Designing a minibinder against MraZ

The starting design was a 94-residue helical minibinder against the transcriptional regulator MraZ from Alphaproteobacteria. All structures and binding changes described here were computed, not measured.

Target sequence: MSLFLSSYENRLDTKGRISVPASFRSSVSNEKFAGVVLYRSFTHNCIEGLSMSRMEQLASATDKMGVFDDALDDLSAMLFADARPLAFDVTGRIVIPADLLQHAGITDRAVFVGRGNSFQIWNPDAFRAAQTQSLNNLRAARPNLKICE

Starting design: SKPENLEDLPPQEQVRVELEVMFLQLQIGKITPLDLAEFVAKAKKRLNNKEAMKHILQQVEDHIQSAGPPKDKDGNEVSFEDFLDLVEEAIKKQ

Backbone model:
């Protein structure tokens, strides 16, 4: 199980090449696929990132949870067909496709944000704005729910 | 370590992965908060474990905090508290 922690800001070159943080590369070092899988976020103007093994677990869960009588599976079309496996080069960099960069509003700098079992890639200004909003919306944790009994 | 099939995970971890698929389906409008509540009600019976259920419900709350309250089929926002009511109702129907 891969674990992605902390935030790291790196520069992109003109081809969209960027160093993946060493700790994130370490988190996937035991994977058969030496790289990460990226897709556009459904909820934010950012890029979502996973290990290949985590993407495979999501695919397996999708198959187990549903049988499709016709070929219409919006989740498959929006996620699995569009997801991009991106291999690390010899220096630990990936080339992020232009459409993902455009979705996230990323030009010359990006921040990698660990989310535990996944990570995100953000425009730095957008991330700071979103982070400020999240802190303003913090709620008290809900104690002892009877549903759990 | 190798990629693992869902079936190789402990039951609690299987539910947690399935829940992430449910969140993705919710985000694209393929399912409703009621569908999610029914899944959680079935998970309670399937797992029969208080600690596992606490983690499952925390995962839902974290999702709602990150993605915002989902909308039901009528377009009304469903808070985490509203969601808990849906789960309780679904459990009663089992």
């Amino acid at each position: 199980m891969s674990l992605f922690l902390s935030s790291y800001e790196n520069r992109l070159d003109t081809k969209g090449r960027i160093s993946v943080p060493a700790s994130f590369r370490s988190s996937v070092s035991n994977e058969k696929f030496a790289g990460v899988v990226l897709y556009r976020s459904f909820t934010h103007n950012c890029i979502e990132g996973l290990s290949m093994s985590r993407m495979e677990q999501l695919a397996s869960a999708t198959d187990k949870m549903g049988v499709f009588d016709d070929a219409l599976d919006d989740l498959s079309a929006m996620l699995f067909a569009d997801a991009r496996p991106l291999a690390f080069d010899v220096t630990g960099r990936i080339v992020i496709p232009a459409d993902l960069l455009q979705h996230a509003g990323i030009t010359d700098r990006a921040v990698f944000v660990g989310r535990g079992n996944s990570f995100q890639i953000w425009n730095p200004d957008a991330f700071r704005a979103a982070q400020t909003q999240s802190l303003n919306n913090l709620r008290a944790a809900r104690p002892n729910l009877k549903i759990c009994e | 370590s190798k990629p693992e099939n869902l079936e190789d995970l402990p039951p609690q971890e299987q539910v947690r992965v399935e829940l992430e698929v449910m969140f993705l389906q919710l985000q694209i409008g393929k399912i409703t908060p009621l569908d999610l509540a029914e899944f959680v009600a079935k998970a309670k019976k399937r797992l029969n474990n208080k600690e596992a259920m606490k983690h499952i419900l925390q995962q839902v709350e974290d999702h709602i905090q990150s993605a915002g309250p989902p909308k039901d089929k009528d377009g009304n926002e469903v808070s985490f508290e509203d969601f808990l009511d849906l789960v309780e109702e679904a459990i009663k129907k089992q």

The binder's first helix lay across the target's Phe42, Leu58, Met65 and Leu75, while its N-terminal loop ran along the target helix bearing Glu56 and Lys64. Its other helices gathered around the target's C-terminal tail, Ile147 to Glu149. Each mutant was compared with the template, meaning the best design up to that point.

1. E18F replaced a glutamate in the binder's first helix that formed a salt bridge with target Lys64 and rested against Met65. The mutation was predicted to hurt binding severely. The complex could not be modelled reliably, so the new contacts were unknown. Lost charge or added bulk may have been responsible.

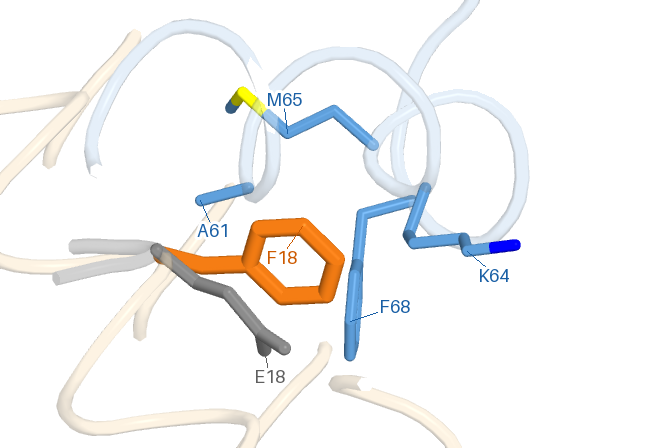
E18F is shown near target Ala61, Lys64, Met65 and Phe68, with the old side chain gray, the new one orange and target residues blue. Here and below, any dashes link polar atoms that lie close in one sampled model; some don't hold up in repeat predictions, and the text doesn't count them.

2. L9V shortened a binder loop residue that only grazed target Gln57. The model estimated that binding was greatly diminished, and gave no dependable placement for the binder. So faint a contact did not explain the loss; the leucine may have supported the loop's own shape.

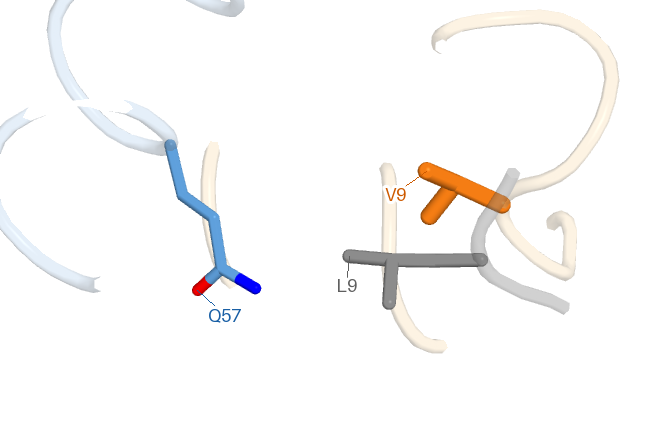
L9V is laid onto the template's pose beside target Gln57.

3. V17Q put a polar amide in the first helix, where valine had touched target Gln57 and Leu58. The computed verdict was strongly detrimental. No trustworthy arrangement emerged, but a longer, polar side chain plausibly fitted poorly against the nonpolar Leu58.

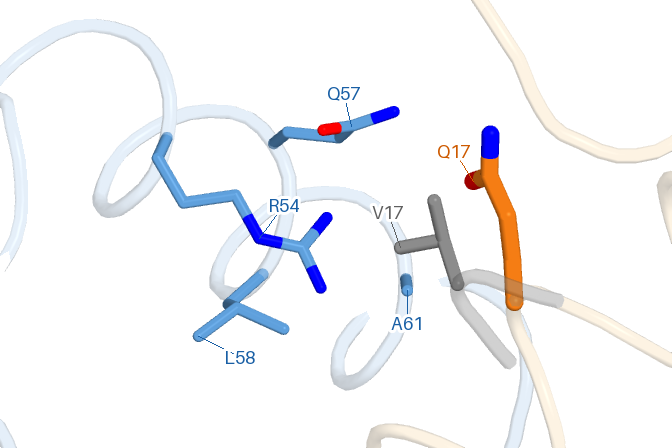
V17Q is shown with target Arg54, Gln57, Leu58 and Ala61.

4. E18V exchanged the glutamate beside target Lys64 and Met65 for a small, branched hydrophobe. Predicted binding suffered badly, and the binder's position became uncertain. Since valine is small, bulk alone seemed unlikely to explain the sensitivity of this site.

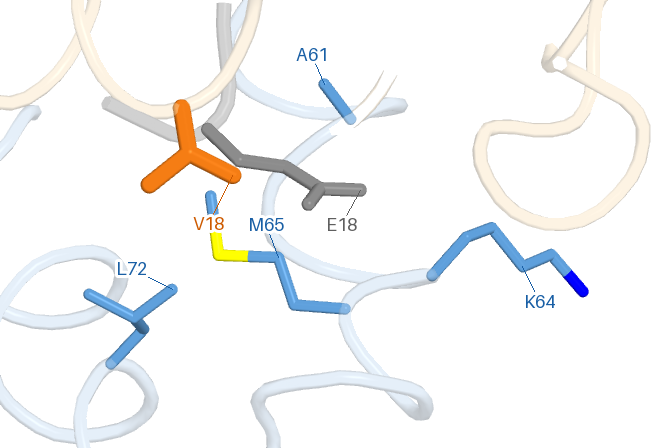
E18V is shown with target Ala61, Lys64, Met65 and Leu72.

5. E18I substituted isoleucine for the same glutamate, the partner of target Lys64 and Met65. The model estimated a steep drop in binding and again settled on no clear complex. The shared behavior of these hydrophobic replacements suggested a need for glutamate's polarity or its compatibility with a helix.

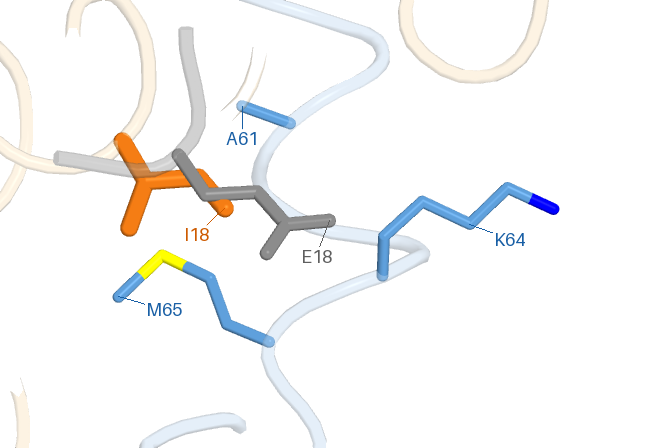
E18I is shown with target Ala61, Lys64 and Met65.

6. E88W introduced tryptophan in the fourth helix, where glutamate had leaned on target Ile147. The prediction rated it highly detrimental. Without a reliable structure the cause stayed open, although the large ring may have crowded the target's tail.

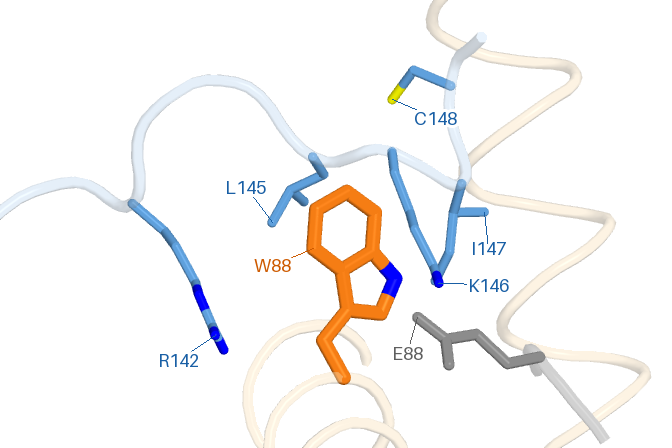
E88W is laid onto the template's pose near target Arg142, Leu145 and Ile147.

7. K50R swapped one positive residue for another in the third helix, where lysine had met target Cys148 and Glu149. It neither helped nor hurt predicted binding appreciably, and was not kept. Arginine touched only Cys148, while binder Glu4 gained contact with target Glu56. Either long, basic side chain apparently served.

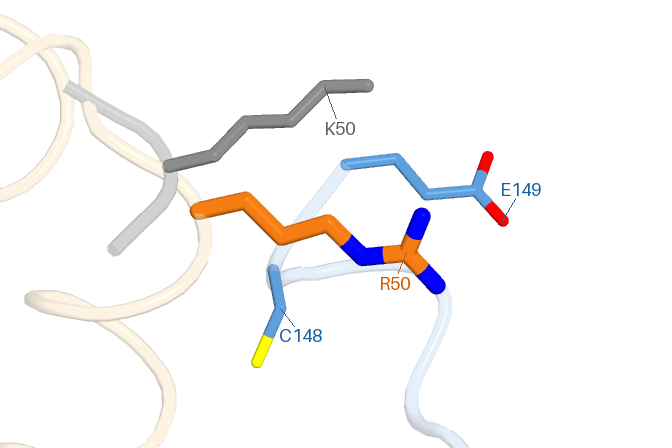
K50R is shown with target Cys148 and Glu149.

8. K2I replaced a lysine in the N-terminal loop that had no stable contact with the target. The model estimated that it boosted binding, and this mutant became the template. Ile2 settled against target Ser53; elsewhere, binder Glu4 reached target Glu56, and binder Lys30 reached target Ala71 and Asp74. The compact hydrophobe probably helped anchor the loop.

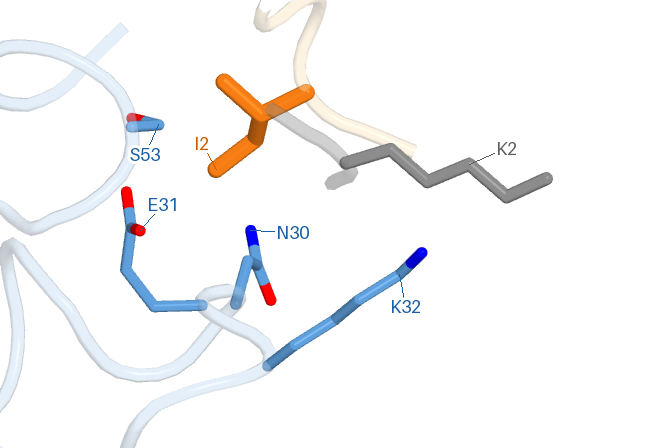
K2I is shown with target Asn30, Glu31, Lys32 and Ser53.

9. R46T removed a positive charge in the second helix that sat close to the likewise positive target Lys64. The computed verdict was severely detrimental, with no credible binding geometry. Relief of repulsion would have suggested the opposite, so the contacts offered no explanation. Arginine may have stabilized the binder's fold, and threonine is a poorer helix former.

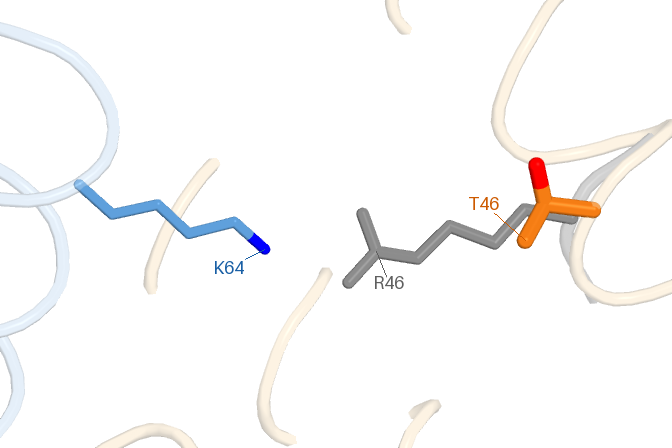
R46T is laid onto the template's pose beside target Lys64.

10. Q25M changed a first-helix glutamine that had only brushed target Met65, Leu72 and Leu75. It was predicted to help binding greatly, and joined K2I in the template. Met25 nestled among target Phe68, Ala71, Leu72 and Leu75, and binder Met22, Ile31 and Asp35 also gained contact with Phe68. A flexible, nonpolar chain likely suited this oily patch better than an amide, which is costly to bury without hydrogen bonds.

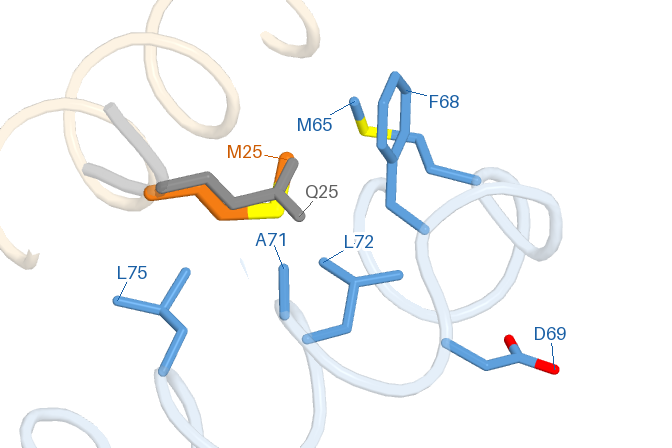
Q25M is shown with target Met65, Phe68, Ala71, Leu72 and Leu75.

11. L9T placed a small polar residue where leucine had skimmed target Gln57. The model estimated that it diminished binding. Thr9 made no lasting target contact, binder Pro3 lost its backbone hydrogen bond to Gln57, and binder Glu4 left target Glu56. Together with L9V, this suggested that leucine held the loop in position.

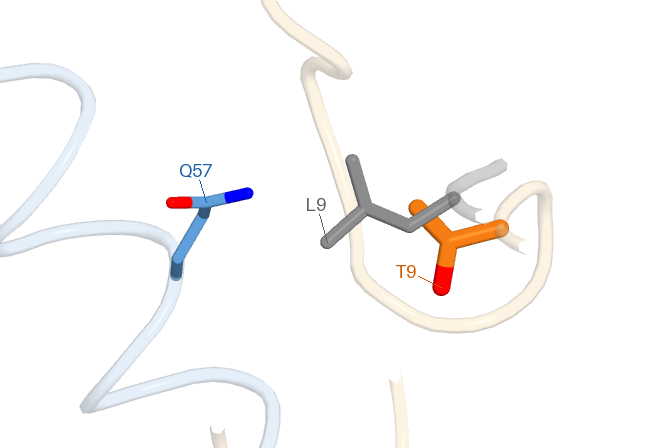
L9T is shown beside target Gln57.

12. I28Y enlarged a first-helix residue seated among target Phe42, Asp74, Leu75 and Met78. The prediction judged it strongly detrimental. Tyr28 kept the hydrophobic partners but lost Asp74. Binder Gln27 also parted from target Thr43, and binder Ser66 lost its backbone hydrogen bond to target His44. The ring probably wedged the neighboring surfaces apart.

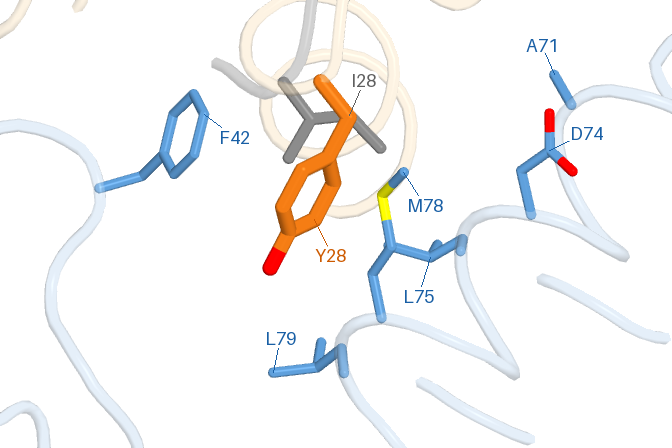
I28Y is shown with target Phe42, Asp74, Leu75 and Met78.

13. L84I altered the branching of a fourth-helix residue lying against target Ile147. Predicted binding was about the same, and the template stood. Ile84 touched target Leu145 as well as Ile147, and binder Ile91 also reached Ile147. The extra contacts apparently added little to an already adequate fit.

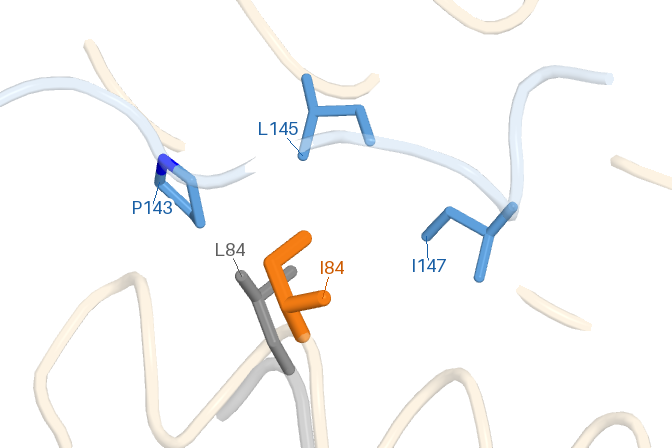
L84I is shown with target Pro143, Leu145 and Ile147.

14. E4T replaced a loop glutamate that lay against target Glu56, another negative residue. The model estimated that it improved binding, and it was carried forward with K2I and Q25M. Thr4 kept the Glu56 contact and added target Ser53. Removing charge repulsion while preserving a close fit was the likely benefit.

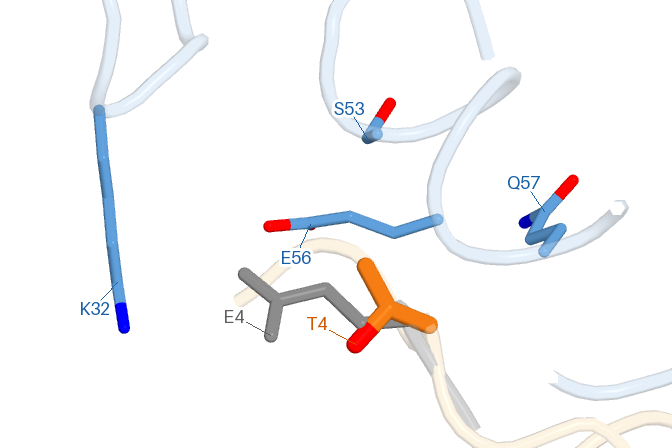
E4T is shown with target Lys32, Ser53, Glu56 and Gln57.

15. E18V was made again in the updated template, where Glu18 touched target Met65 but no longer formed the salt bridge. The computed verdict was again highly detrimental, and the complex was poorly defined. Loss of the bridge therefore could not be the whole explanation. Glutamate may instead have mattered to the binder's own helix or fold.

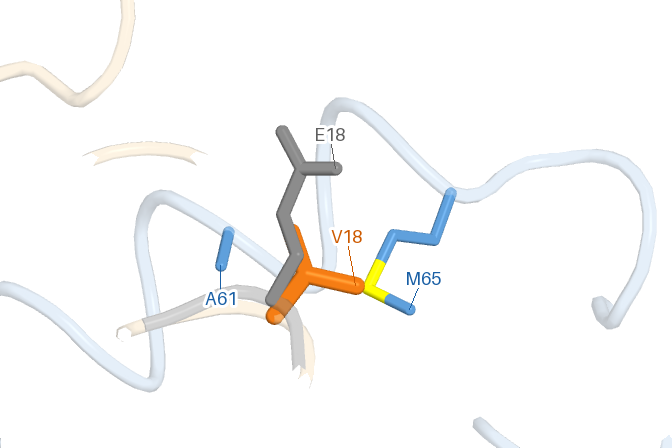
E18V is laid onto the template's pose near target Ala61 and Met65.

16. V21F put an aromatic ring in the first helix, where valine had fitted among target Leu58, Thr62 and Met65. It was predicted to hurt binding greatly. Phe21 retained Met65 and reached target Leu72, but lost Leu58 and Thr62. The ring was presumably too large for the recess that valine had filled.

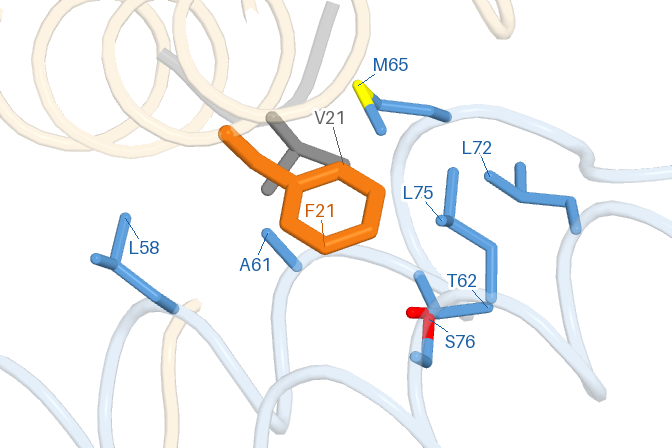
V21F is shown with target Leu58, Thr62, Met65 and Leu72.

17. V87F enlarged a fourth-helix valine that contacted target Ile147. The model estimated essentially no change in binding, and the mutation was not kept. Phe87 had no persistent target partner, binder Lys44 lost its hydrogen bond to the backbone of target Glu149, and binder Lys50 and Met53 left target Cys148. These particular contacts with the tail seemed to contribute little.

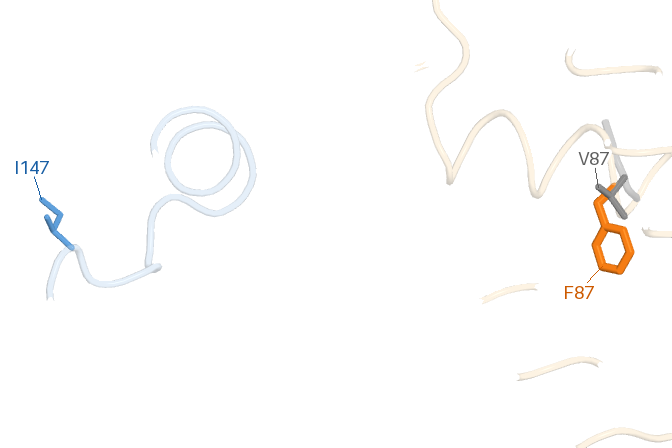
V87F is shown beside target Ile147.

The best design overall was K2I+E4T+Q25M, which had a confidently modelled interface and was predicted to bind far better than the starting design.

Final design: SIPTNLEDLPPQEQVRVELEVMFLMLQIGKITPLDLAEFVAKAKKRLNNKEAMKHILQQVEDHIQSAGPPKDKDGNEVSFEDFLDLVEEAIKKQ

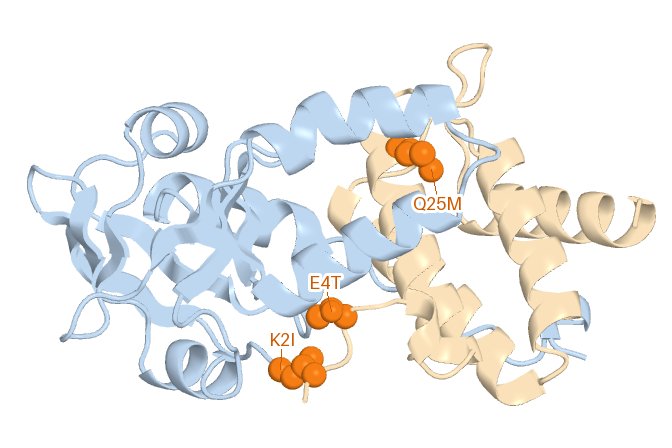
The whole final complex is shown with the target pale blue, the binder pale orange and the side chains changed by K2I+E4T+Q25M as orange spheres.

The predictions favored a binder whose first helix presented a closely fitted nonpolar face. Val17 and Val21 suited the surface around target Leu58, Met25 filled the patch formed by target Phe68, Leu72 and Leu75, and Ile28 fitted against target Phe42 and Met78. Polar amides at binder positions 17 and 25 were disfavored, as were the aromatic rings tried at 21 and 28. In the N-terminal loop, the model preferred hydrophobic Ile2 near target Ser53 and neutral Thr4 over an acid beside target Glu56.

The predictions also favored retaining binder Leu9, Glu18 and Arg46, whose importance exceeded what their target contacts explained. Around the target's tail, the substitutions at binder positions 50, 84 and 87 were tolerated without predicted gain, whereas tryptophan in place of Glu88 was a change to avoid.